Scientist: The target is a HEPN domain-containing protein: MTRDKDCSEEPKCEFPKRVYTHDEVHKARELIEGGYRHKLRVFGSREFTKKILEALSLLKESGYYDFLRTYIREIREINGLSQLRECDSAIWANIYAVQNAVDAACFFVQKAWQMKNYIEGKMYYGHEGETFAAKKVMEFLKDLEEKSSSIKIKEECRERIRLRKENVFL

The starting design is an 85-residue minibinder: MKYYFEIDEDEDEEDVEEKLKSVLKAIKQAKSGDEVVIEVENPDGINPLLKIMELLDENGIDFEKFSVEILLDDDGAIIFLRFKK

Structure prediction before any mutation:
């Protein structure tokens, strides 16, 4: 009988309910390095959850779904400003932020990178943090454009890549 | 009172549509404070989830008042649709 495979295996242990104290962040980092994946919870209205599922389909197609599930535990609808809740490993989003599937997917990739930087003790907010995340979203758009089987999605990716490179704000 | 319905991924569309008509009837019969819950188990991937939502729409079920909770992992998904009268 093997006792070395019982409940003491650390990768199966609970992810911290909050990721705030130094000990909680350290535990989260260890679990993630061990291969932890969240059971992703999506909560909201029917319209919201439908939009989230469409965006998640794009993340699967581009190879970013497991990255999202590594850092994000929950995507929840709110009536307010869309934001990352680092302590909860959660994305709070309003219905407007997720109307377009490519834009929603970009938002989730951005917040997952910011969560990763938070856990690793790196700059994740302010100008520097947002500049880094924007670069990672550009990488995502290129990957989605390449891997998508949809001409419409490829075109949407190209337009967003063009606008971001030109730094055009409408 | 709590009206509870289960939909499995293996059910054919005719059986699902019959259950959804019962859901609609329960919504119409529900009194203030009653709850209608639909549990959908183990759709294989994200696209089957979208299909189930389409079937609900086609059967005239208005979900603006439903809260939706979806739990997604490597093995599949569970959806809870909750309407409180």

Where do they meet?

Colleague: The binder's third strand pairs with a target strand through backbone hydrogen bonds to L40, V42 and G44. Its second helix lies against a target helix, covering L53, with the target's basic R46, K50 and K60 around it. All structures and changes in binding here come from computation, not measurement.

Scientist: What does E69→Q + L71→V do? On the binder's third strand, E69 rests on target F43 and forms a salt bridge with R41, while L71 touches target K39 and R41.

Colleague: It is expected to hurt, so the starting design remains the incumbent. The variant cannot be placed reliably on the target. Losing the charge pair or shortening the leucine could be responsible.

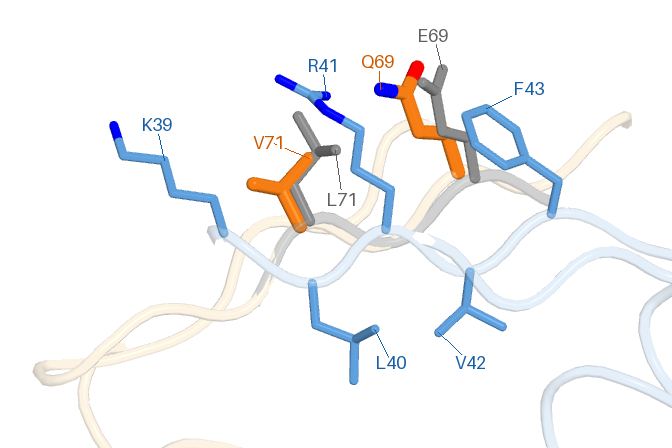
E69→Q + L71→V beside target K39, R41 and F43, with old side chains gray, new ones orange and target residues blue. The close-ups each come from a single predicted structure, whose polar contacts are dashed; a bond that most other predictions lack is treated as absent in the text.

Scientist: And L49→N + I70→V? Binder L49, on the second helix, touches target L53. Binder I70 pairs with the backbone of target V42 and contacts T49 and L53.

Colleague: That ranks lower, with no dependable bound arrangement. Both edits remove nonpolar surface facing target L53, which probably needs a hydrophobic cover.

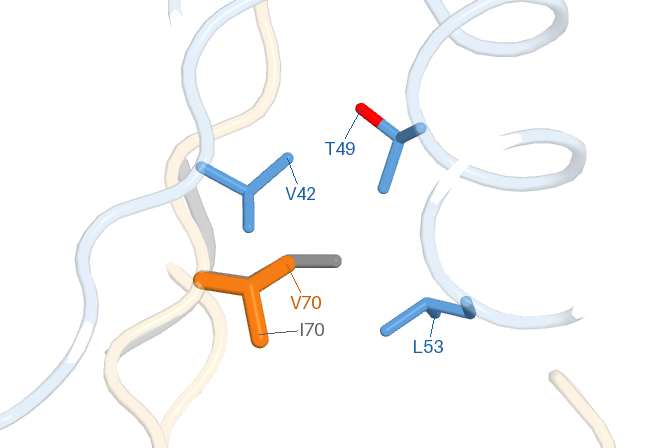
I70→V near target V42, T49 and L53.

Scientist: In the binder's loops, F63 leans on target R46 and D73 forms a salt bridge with target K39. What about F63→L + D73→N?

Colleague: The pair is predicted to improve binding and becomes the incumbent. L63 still meets R46, N73 only grazes target K39, Y65 and R69, and binder E64 gains a salt bridge to R46. Perhaps the smaller leucine makes room for that bridge, but neither edit can be credited alone.

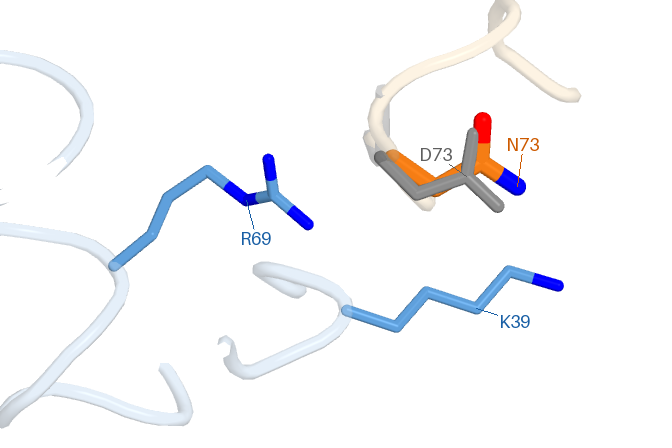
D73→N with target K39 and R69.

Scientist: How does V68→Y + I70→D + N73→L fare? Binder V68 pairs with target G44 and touches R46 and T49. Binder I70 meets target V42 and L53, while N73 makes only glancing contact.

Colleague: It ranks far lower, and its placement is uncertain. Aspartate would bury a charge near target L53, and tyrosine may crowd the paired strands.

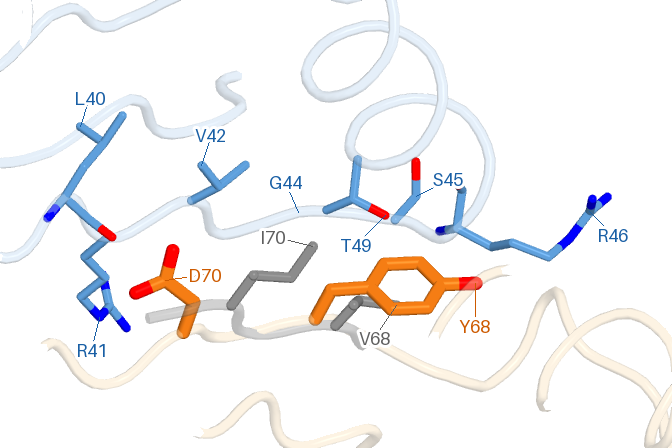
V68→Y + I70→D laid onto the earlier design's pose, near target V42, G44, R46 and T49.

Scientist: Take D12→S + E54→D + E69→L. The binder's loop residue D12 and helix residue E54 have no lasting target contact, and E69 still meets target R41 and F43.

Colleague: This is expected to help, and all three edits carry forward. L69 gives up the salt bridge but stays against R41 and F43, plausibly suiting the arginine's hydrocarbon stem and the aromatic ring. Binder D54 and D57 gain salt bridges to target K50, and the backbones of binder P43 and D44 hydrogen-bond to target K60. S12 stays clear of the target, while binder E64 loses target R46 and L71 loses target K39. The benefit could come from the helix, the strand or both.

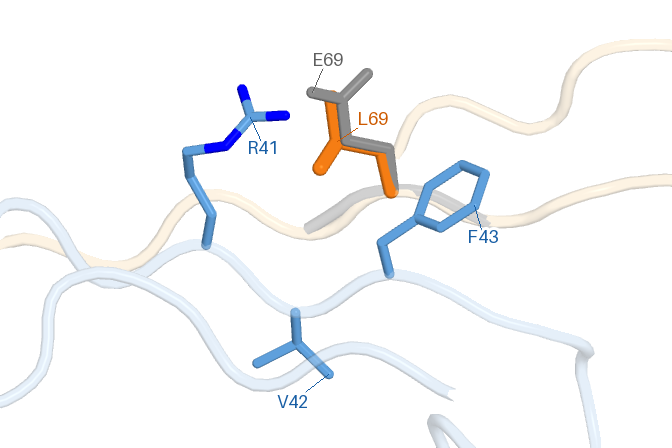
E69→L beside target R41, V42 and F43.

Scientist: What happens with L69→M + L72→A + D74→P? Binder L69 covers target R41 and F43, L72 both touches and backbone-pairs with target L40, and loop residue D74 has a salt bridge to target R69.

Colleague: The combination is predicted to be very harmful, leaving no trustworthy model of the complex. Alanine would cover less of L40, while proline removes a charge and constrains the loop. Either could loosen this end of the strand.

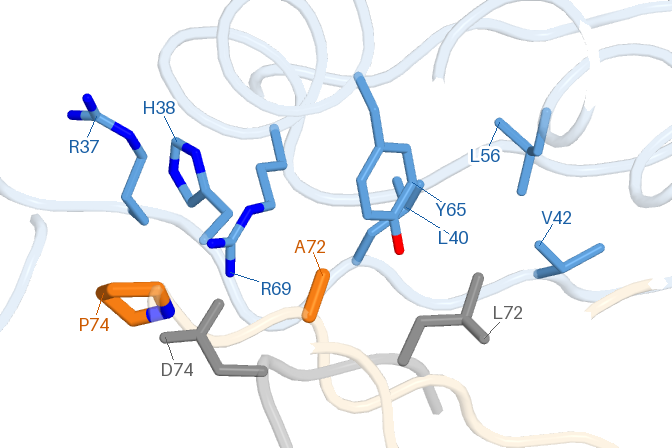
L72→A + D74→P among target L40, L56, Y65 and R69.

Scientist: And D57→S + L72→Q + N73→D? Binder D57, on the helix, pairs with target R46 and K50. L72 sits against target L40, and N73 brushes target K39 and R69.

Colleague: It ranks far below the incumbent, and its contacts cannot be read reliably. Serine cannot make those salt bridges, and glutamine is a polar partner for L40, so both are plausible causes.

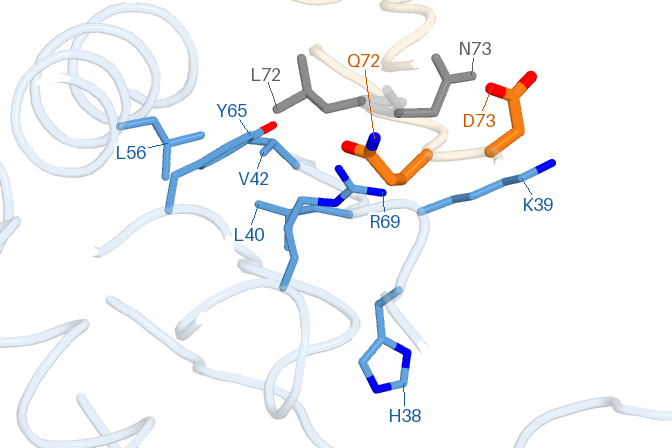
L72→Q + N73→D laid onto the earlier design's pose, near target K39, L40 and R69.

Scientist: Consider D57→E + V68→Q + L69→Y. That changes the acid facing target R46 and K50, the valine against target S45, R46 and T49, and the leucine over target R41 and F43.

Colleague: Together they are predicted to impair binding greatly, and no clear docking emerges. Glutamate keeps the charge but alters its reach, glutamine adds polarity where valine fitted, and tyrosine adds bulk. Their effects cannot be separated.

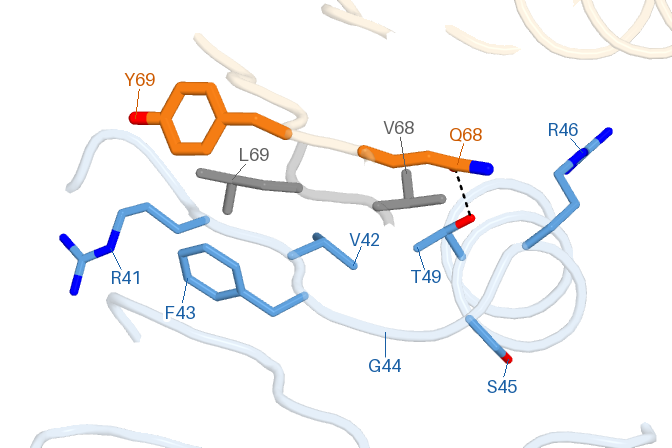
V68→Q + L69→Y with target R41, F43, R46 and T49.

Scientist: What of I46→V + V68→H? Binder I46, on the helix, contacts target L53, L56, S57 and Y65, and V68 sits by target G44.

Colleague: Those edits are expected to hurt badly. V46 has no stable contact, though H68 keeps the backbone bond to G44 and touches target R46 and T49. Binder P43 also loses target K60, and binder D57 loses target K50. Valine may be too short for the hydrophobic patch, but histidine could share the blame.

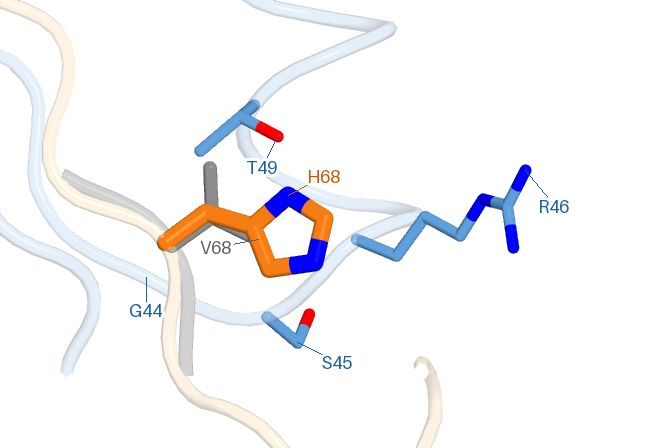
V68→H beside target G44, S45, R46 and T49.

Scientist: How about D54→F + L69→E, replacing the binder's salt bridge to target K50 and its leucine on target R41 and F43?

Colleague: The variant ranks much lower. E69 restores the bridge to R41, but F54 finds no steady partner, and the backbone bonds to target K60 disappear. Pairing with R41 apparently cannot make up for losses along the target helix.

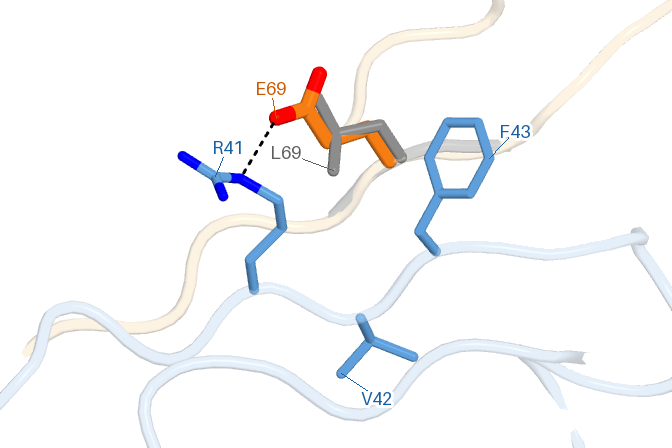
L69→E near target R41, V42 and F43.

Scientist: And I46→T + V68→Q? The isoleucine lies on the patch around target L53 and L56, the valine against target R46 and T49.

Colleague: This is predicted to be strongly harmful, with the binding geometry unresolved. Both edits put polar groups where hydrocarbon met the target, probably costing hydration with little in return.

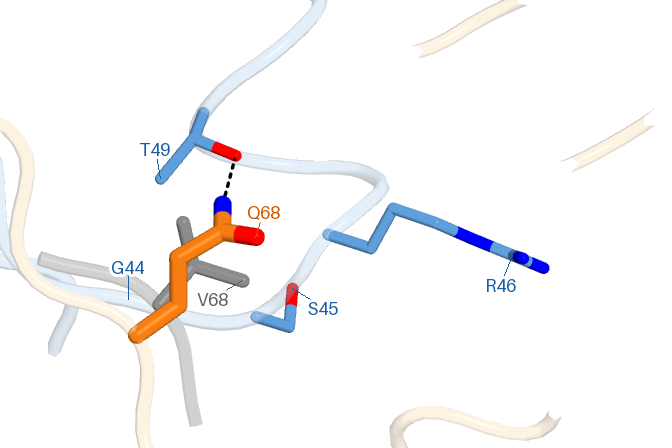
V68→Q with target G44, S45, R46 and T49.

Scientist: What does V68→I + L71→I do? Binder V68 contacts target S45, R46 and T49, and L71 rests on target R41.

Colleague: It is predicted to be helpful and gives the new incumbent. I68 keeps the backbone bond to target G44 and touches R46 and T49. I71 only skims target K39, L40 and R41, and binder D44 loses its backbone bond to target K60. The contacts don't explain the gain, though isoleucine's preference for strands may contribute.

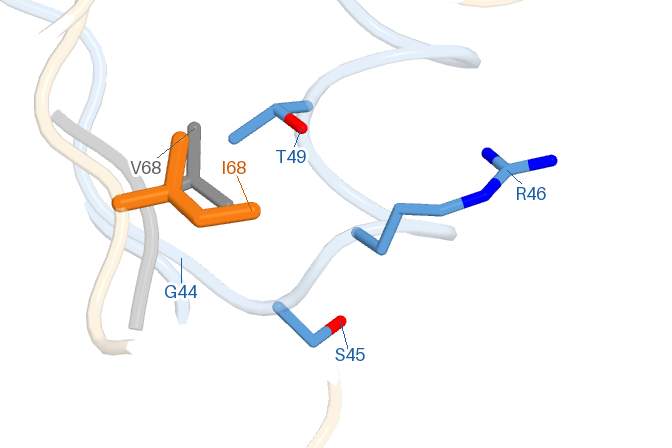
V68→I beside target G44, S45, R46 and T49.

Scientist: Take P43→L + L50→M. The backbone of binder loop residue P43 bonds to target K60, and helix residue L50 touches target L53 and E54.

Colleague: The pair ranks lower. L43 loses steady contact, M50 keeps only L53, and salt bridges from binder D44 to target K60 and binder D57 to target K50 vanish. Proline's rigidity may have held the loop in position.

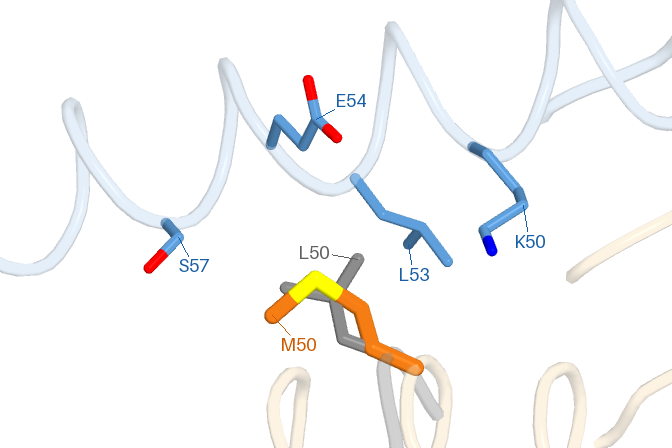
L50→M near target K50, L53, E54 and S57.

Scientist: What about N47→D + S67→T + N73→D? In the binder, helix residue N47 grazes target S57, strand residue S67 has no regular partner, and N73 brushes target K39 and R69.

Colleague: That is expected to hurt. D47 hydrogen-bonds to S57, T67 meets target F43 and D73 lies against K39, but binder P43 and D44 let go of target K60, and binder M53 leaves target R46. The additions seem not to repay the losses.

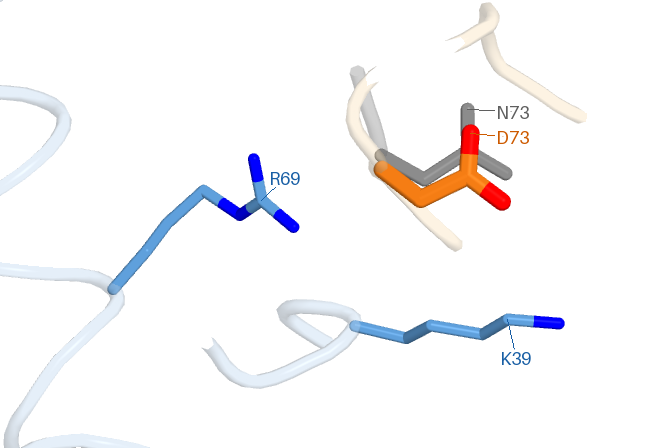
N73→D with target K39 and R69.

Scientist: And M53→L + S67→T + N73→D, where the binder's helix methionine starts against target R46?

Colleague: It is predicted to impair binding too. Binder L53 scarcely reaches target R46, T49 and L53. T67 and D73 make the same contacts as before, and the links to target K60 go again. That casts suspicion on the shared edits without isolating either.

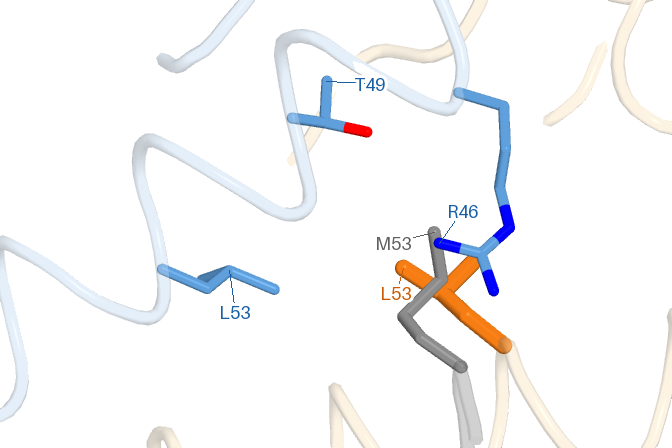
M53→L beside target R46, T49 and L53.

Scientist: How does F5→V + L50→M fare? F5, on the binder's first strand, has no persistent target contact, and L50 meets target L53 and E54.

Colleague: It is predicted to be harmless, ranking about level, so the incumbent stays. V5 remains off the interface and M50 keeps both contacts, amid gains and losses elsewhere. Methionine seems tolerable here, which points toward P43→L as the earlier problem.

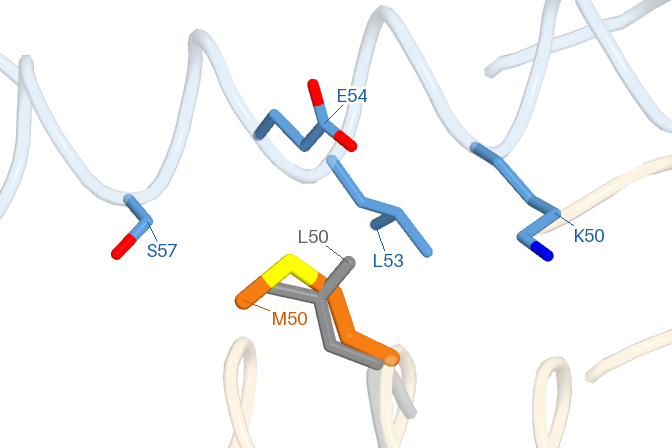
L50→M with target K50, L53, E54 and S57.

Scientist: Which design comes out best overall?

Colleague: The one carrying D12→S + E54→D + F63→L + V68→I + E69→L + L71→I + D73→N. It ranks far higher than the start, and its interface is predicted with confidence. Its sequence is: MKYYFEIDEDESEEDVEEKLKSVLKAIKQAKSGDEVVIEVENPDGINPLLKIMDLLDENGIDLEKFSILIILNDDGAIIFLRFKK

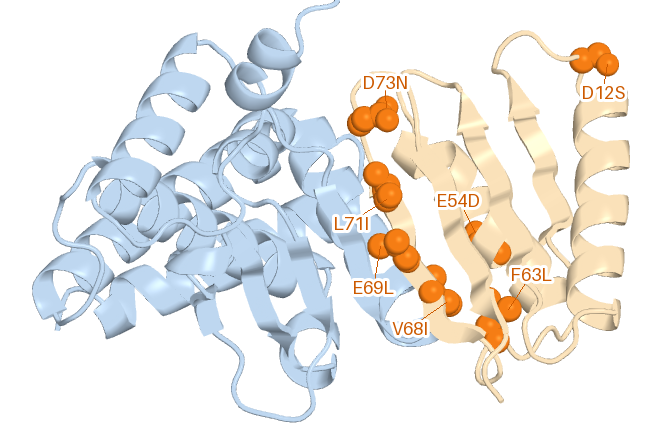
The whole final complex, with the target pale blue, the binder pale orange and side chains that differ from the start as orange spheres.

Scientist: So what does this target want from a binder?

Colleague: The predictions favor a strand whose positions 68, 70 and 72 pair with the backbone of target G44, V42 and L40, carrying isoleucine, isoleucine and leucine, with another leucine at 69 over target R41 and F43. On the helix, they favor sizeable hydrophobic side chains at 46, 49 and 50 around target L53. Acids belong at the rim: binder D54 and D57 for target K50 and R46, D74 for target R69, and D44, beside P43, for target K60.

They disfavor variants with polar or shorter side chains at binder 46, 49, 70 or 72, polar or aromatic ones at 68, or new peripheral contacts gained at the expense of target K60. Because the edits came in groups, each preference at a single position remains an inference.